# Testing nanobody substitutions against a DUF4180 domain-containing protein

The target is a DUF4180 domain-containing protein from a Spirochaetota bacterium.

Target sequence: MQFEKRDSPVGTVAVVTMLTNRIEDTGDFLDVLASGASDALVLKVEHLNPAFFDLKTGIAGDMLQKVSTYGKRLLIVGDFDDVESEALRDFIRESNRTGRGVFSNSLETGIAALR

Starting nanobody, the first incumbent, with residues numbered sequentially along the chain: QVQLQESGGGLVQAGGSLRLSCAASGGTSSIKIMAWFRQAPGKAREFAAGIIWKGGSTDYEDSVKGRFTISRDNAKNTMYLQMNSLKPEDTAVYYCAADVFYRSSGGSGGYSKVYWGKGTQVTVSS

Every structure and every binding outcome described here was computed, not measured in a laboratory.

1. What happens when Asp99, in CDR3 of the nanobody, loses its side chain through D99G? The candidate is predicted to destabilize the complex severely, so the starting design remains the incumbent. In that design, Asp99 forms a salt bridge with the target's Lys66 and also hydrogen-bonds to and rests against the target's Tyr70. Glycine has no side chain with which to do any of this, and the model finds no dependable placement for the candidate. The likely reason is the loss of a negative charge facing a positive lysine.

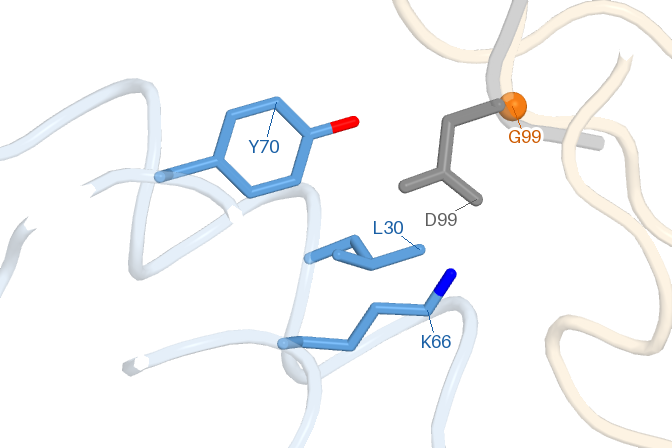
D99G laid onto the earlier design's pose, with the old aspartate in gray, the new glycine in orange, and the target's Leu30, Lys66 and Tyr70 in blue. The close-ups each come from a single predicted structure, whose polar contacts are dashed; the text follows the consensus of the predictions, so the two can differ.

2. Can a longer, positively charged side chain find a role at position 57 in CDR2, where the substitution is S57K? Computed binding goes up, and the candidate becomes the new incumbent. The original Ser57 has no steady contact with the target. Lys57 lies against the target's Ser35, and its side chain hydrogen-bonds to the backbone of that same residue. A plausible reading is that the extra length lets the binder use a stretch of the target that serine is too short to reach.

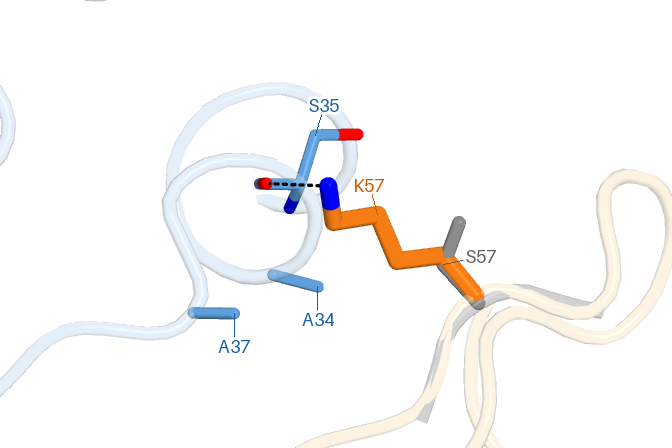
S57K in close-up, with the target's Ala34, Ser35 and Ala37.

3. Does a larger aromatic ring suit position 101 in CDR3, as in F101W? In silico, this candidate underperforms the incumbent, which is kept. Phe101 sits against the target's Asp25, Thr26 and Gly27, and Trp101 touches the same three residues. The list of contacts therefore doesn't explain the drop. Tryptophan's greater bulk may fit less comfortably here, but that is only an inference.

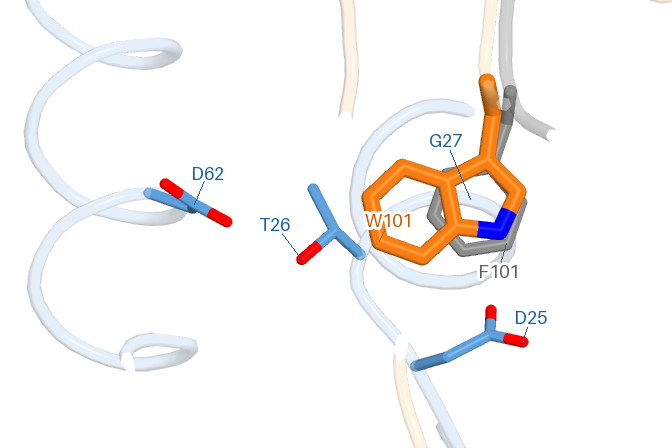
F101W in close-up, with the target's Asp25, Thr26 and Gly27 among the residues shown.

4. What if the positive charge at position 103, also in CDR3, is exchanged for an aromatic ring by R103F? The predicted loss is large, and the incumbent stays in place. Arg103 makes salt bridges with two acidic target residues, Asp25 and Asp28. Phenylalanine is uncharged and can't replace them, and the modelled candidate has no reliable binding arrangement. Losing a positive charge beside two negative ones probably accounts for much of the damage.

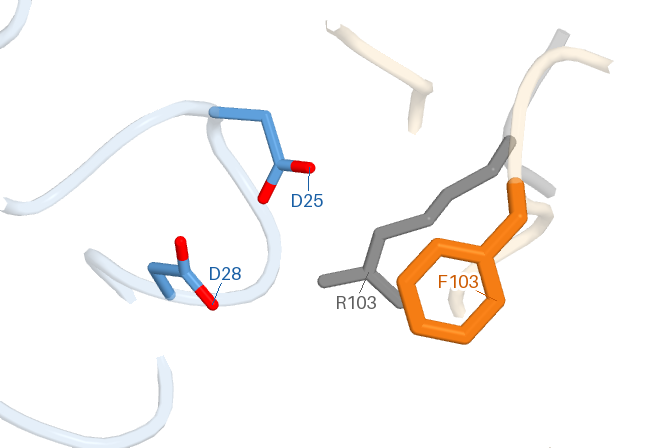
R103F in close-up, with the target's Asp25 and Asp28.

5. Will a flexible, unbranched side chain serve as well as a branched one at position 33 in CDR1, where I33M is tried? It is predicted to destabilize the complex, and the incumbent is retained. Ile33 nestles among the target's Leu30, Ala34 and Tyr70, a largely apolar group. Met33 is apolar too and still rests on Ala34 and Tyr70, but its contact with Leu30 is gone. That narrower coverage may explain the decline.

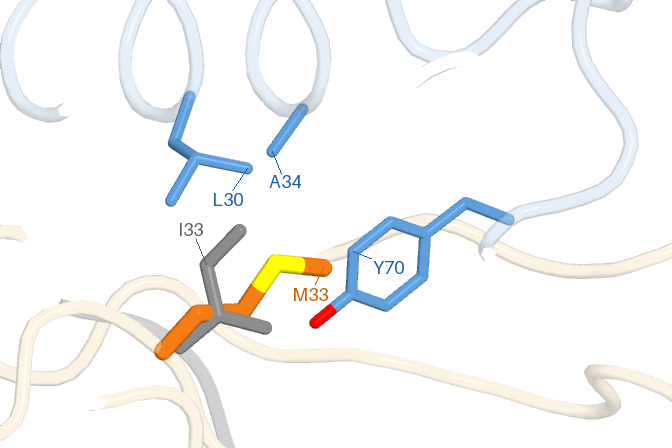
I33M in close-up, with the target's Leu30, Ala34 and Tyr70.

6. How does the complex respond when Lys32, next door in CDR1, becomes a tyrosine through K32Y? Computed binding goes down sharply, so this substitution is not carried forward. Lys32 forms a salt bridge with the target's Asp31 and lies against Gly27. Tyrosine brings an aromatic ring but no positive charge, and the prediction no longer gives a trustworthy pose. The missing charge opposite Asp31 is the simplest explanation.

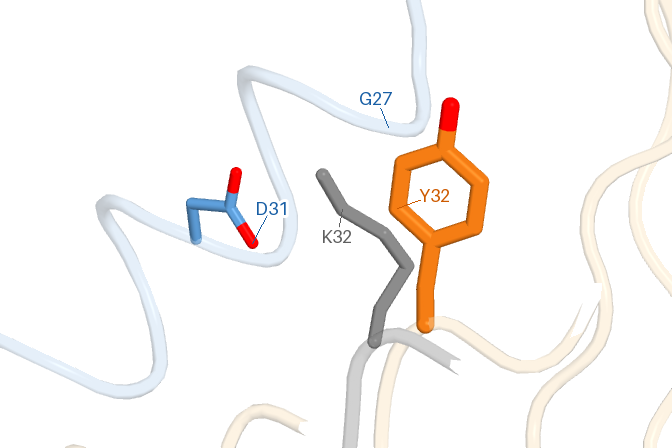
K32Y in close-up, with the target's Gly27 and Asp31.

7. Can a small, partly polar side chain stand in at position 101 of CDR3, with F101T? The candidate falls far behind the incumbent in silico, and the incumbent stands. Phe101 covers the target's Asp25, Thr26 and Gly27. Threonine is much smaller and has no aromatic ring, and the model can't place this candidate with confidence. The likely problem is that too little surface remains to cover those three residues.

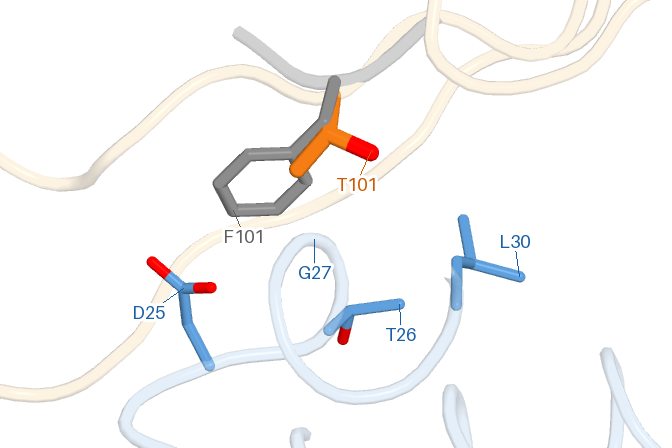
F101T in close-up, with the target's Asp25, Thr26, Gly27 and Leu30.

8. What does one additional carbon do at position 114, near the end of CDR3, when valine becomes isoleucine in V114I? This candidate outperforms the incumbent in silico and replaces it, so the running design now carries both S57K and V114I. Val114 makes only a light contact with the target's Lys66. Ile114 is still at the margin of the interface, but it grazes Thr69 as well as Lys66. The slightly larger apolar side chain may help by extending that contact, though the change in contacts is small.

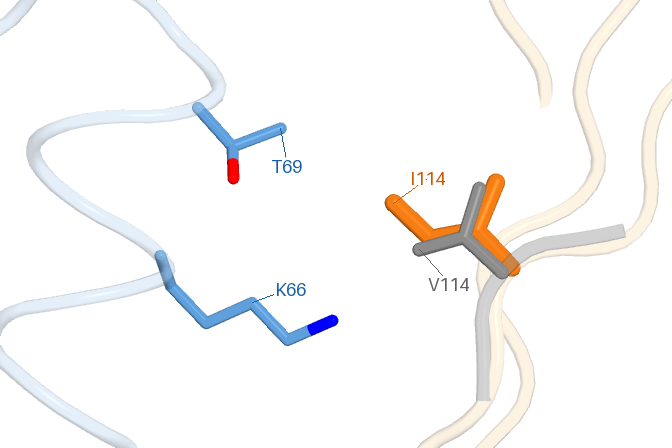
V114I in close-up, with the target's Lys66 and Thr69.

9. Is a side chain of fair length but polar character acceptable at position 101, as in F101Q? The substitution is predicted to destabilize the complex, and the incumbent is unchanged. Where Phe101 sits firmly against the target's Asp25, Thr26 and Gly27, Gln101 has only faint contact with Asp25 and Gly27. The binder's Arg103 also loses its salt bridge with the target's Asp28. The absence of an aromatic ring is a reasonable explanation for the weaker cover, while the change at Arg103 may add to the loss.

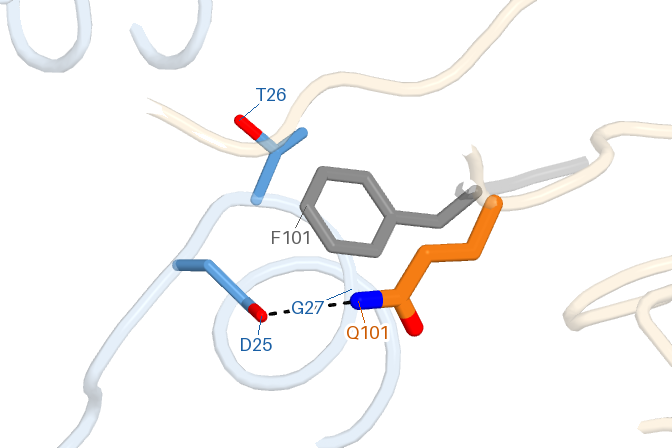
F101Q in close-up, with the target's Asp25, Thr26 and Gly27.

10. Could a polar side chain take the place of isoleucine at position 33 in CDR1, through I33N? Computed binding drops by a wide margin, and the incumbent holds. Ile33 fills a space beside the target's Leu30, Ala34 and Tyr70. Asn33 stays near all three but touches them only lightly. Asparagine is smaller and polar, which probably suits these mostly apolar neighbors poorly.

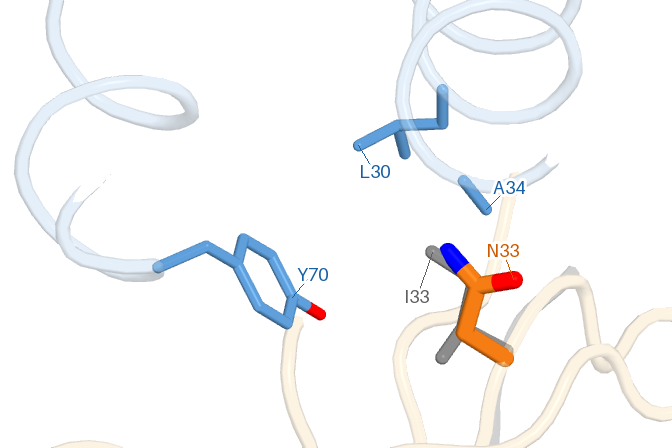
I33N in close-up, with the target's Leu30, Ala34 and Tyr70.

11. With isoleucine now at position 114, what does a bulky aromatic side chain bearing a hydroxyl group do there, in I114Y? The candidate is predicted to be far worse than the incumbent, which remains. Ile114 has only slight contact with the target's Lys66 and Thr69, so little is given up directly. Even so, the model offers no convincing pose for the tyrosine version. These contacts don't explain so large an effect, and the cause is best left open.

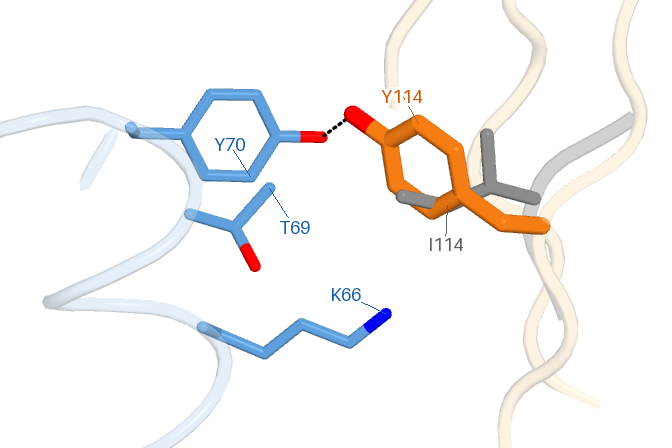
I114Y in close-up, with the target's Lys66, Thr69 and Tyr70.

12. What follows when the apolar Ile52 of CDR2 is replaced by a polar, aromatic histidine, I52H? The substitution is predicted to stabilize the complex by a large margin, and it joins S57K and V114I in the new incumbent. Ile52 rests on the target's Ala34. His52 keeps that contact, adds Asp31 and forms a hydrogen bond with it. Meanwhile, the binder's Lys57 loses its hydrogen bond to the backbone of Ser35. The new polar contact with an acidic residue plausibly outweighs that loss.

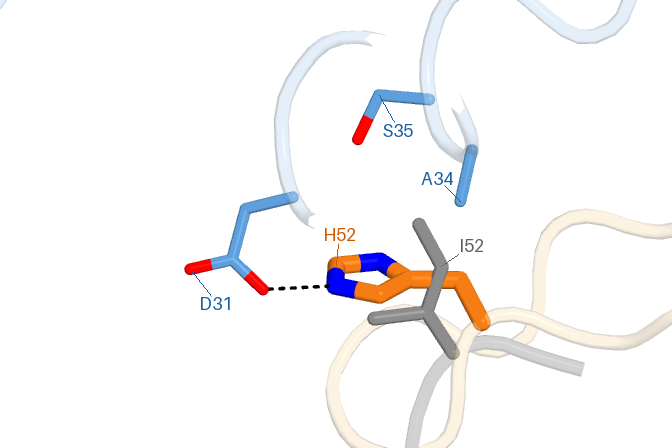
I52H in close-up, with the target's Asp31, Ala34 and Ser35.

13. Does adding a hydroxyl group to the ring at position 101 matter, as F101Y does? Predicted binding is about level with the incumbent, so the phenylalanine is kept. Both Phe101 and Tyr101 lie against the target's Asp25, Thr26 and Gly27. Tyrosine retains the aromatic ring at nearly the same size, which probably explains why so little changes.

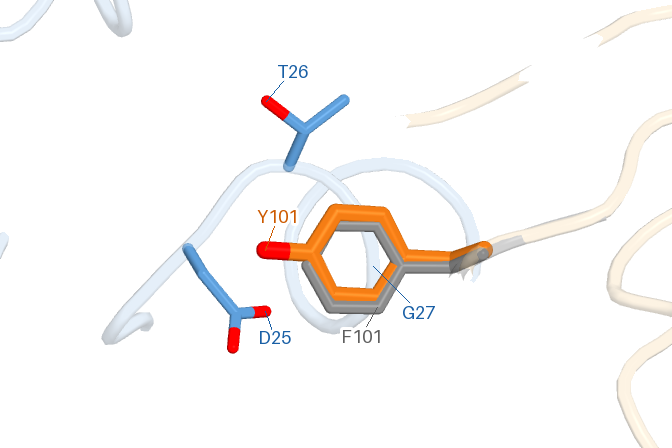
F101Y in close-up, with the target's Asp25, Thr26 and Gly27.

14. And what of an aromatic ring without a hydroxyl at position 114, in I114F? The computed result is essentially a tie, and isoleucine stays in the incumbent. Ile114 skims the target's Lys66, Thr69 and Tyr70. Phe114 concentrates its contact on Thr69, where it sits more firmly. One firmer contact may roughly offset the loss of several lighter ones.

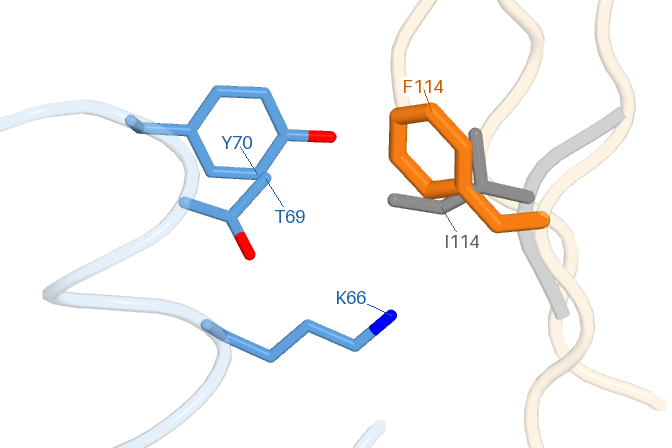
I114F in close-up, with the target's Lys66, Thr69 and Tyr70.

15. How much depends on the hydroxyl group of Thr58 in CDR2, which T58V removes? Computed binding is practically unchanged, and the incumbent is not replaced. Thr58 has only a marginal contact with the target's Ala37, and Val58 has the same. Elsewhere, the binder's His52 gains a hydrogen bond to the target's Ser35, yet this brings no clear predicted benefit. The near-identical size of the two side chains fits the flat result.

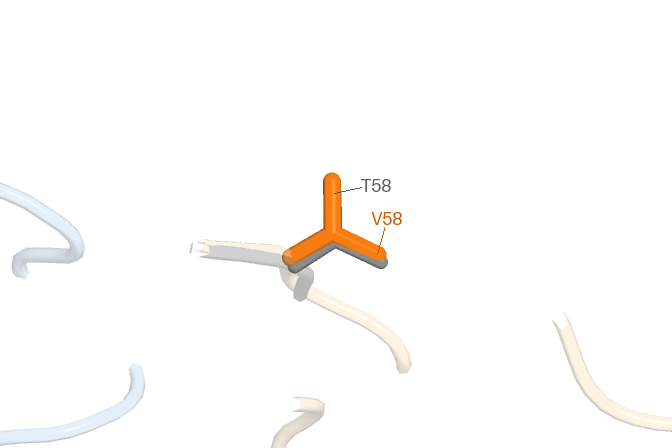
T58V in close-up, with no target residue close enough to be drawn.

16. Can an apolar side chain of similar size replace the charged Asp99 of CDR3, in D99L? The candidate is predicted to be far worse, and the incumbent is kept. Asp99 still has its salt bridge with the target's Lys66 and its hydrogen bond to Tyr70, and it lies against both residues. Leucine can form neither polar interaction through its side chain, and no credible pose emerges. Loss of the negative charge is again the likely cause.

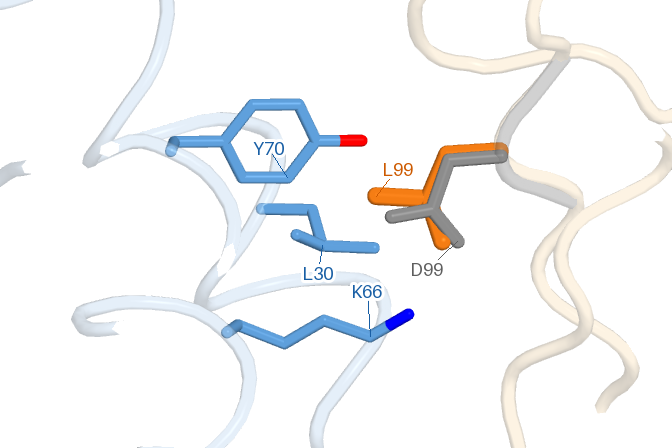
D99L laid onto the earlier design's pose, with the target's Leu30, Lys66 and Tyr70.

The overall best design is therefore the starting nanobody with S57K, V114I and I52H. It is predicted to bind far better than the start, and its modelled interface is confident.

Final nanobody: QVQLQESGGGLVQAGGSLRLSCAASGGTSSIKIMAWFRQAPGKAREFAAGIHWKGGKTDYEDSVKGRFTISRDNAKNTMYLQMNSLKPEDTAVYYCAADVFYRSSGGSGGYSKIYWGKGTQVTVSS

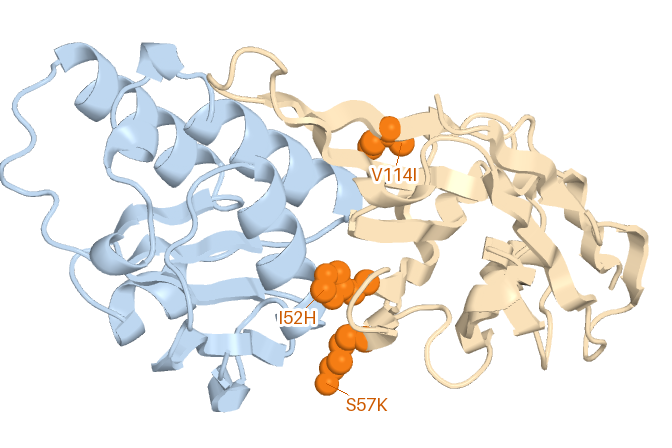
The whole final complex, with the target in pale blue, the binder in pale orange, and the side chains that differ from the start as orange spheres.

**What this target wants from a binder**

The predictions favor matching charges with the target. Lys32 faces Asp31, Arg103 faces the acidic pair Asp25 and Asp28, and Asp99 faces Lys66. Each substitution that removed one of these charges is predicted to be severely damaging, so the advice is to keep positive side chains at 32 and 103 and a negative one at 99. Charge-preserving swaps, such as arginine at 32, were not tried.

Position 101 favors an aromatic ring of moderate size. Phenylalanine and tyrosine come out about equal, tryptophan is worse, and glutamine and threonine fall short, with threonine much the poorer. Position 33 favors isoleucine: methionine loses ground, and polar asparagine loses far more.

In CDR2, histidine at 52 gives the largest predicted gain, alongside a new hydrogen bond to Asp31. Lysine at 57 also helps, although its hydrogen bond to Ser35 is absent once His52 arrives, so that bond may not be essential. Position 58 appears tolerant of valine.

At the edge of the interface, position 114 favors isoleucine over valine and accepts phenylalanine about equally well. Tyrosine is best avoided there, with the caution that it was tested before His52 was in place and phenylalanine after.

Some parts of the interface remain untested. Phe37 and Phe47 rest on Tyr70, Asp59 pairs with Lys72, and Ser112 hydrogen-bonds to Lys66, so keeping them is prudent but unproven. The binder's Asp62 lies near the target's Asp39, which has the same charge, and no substitution there has been examined.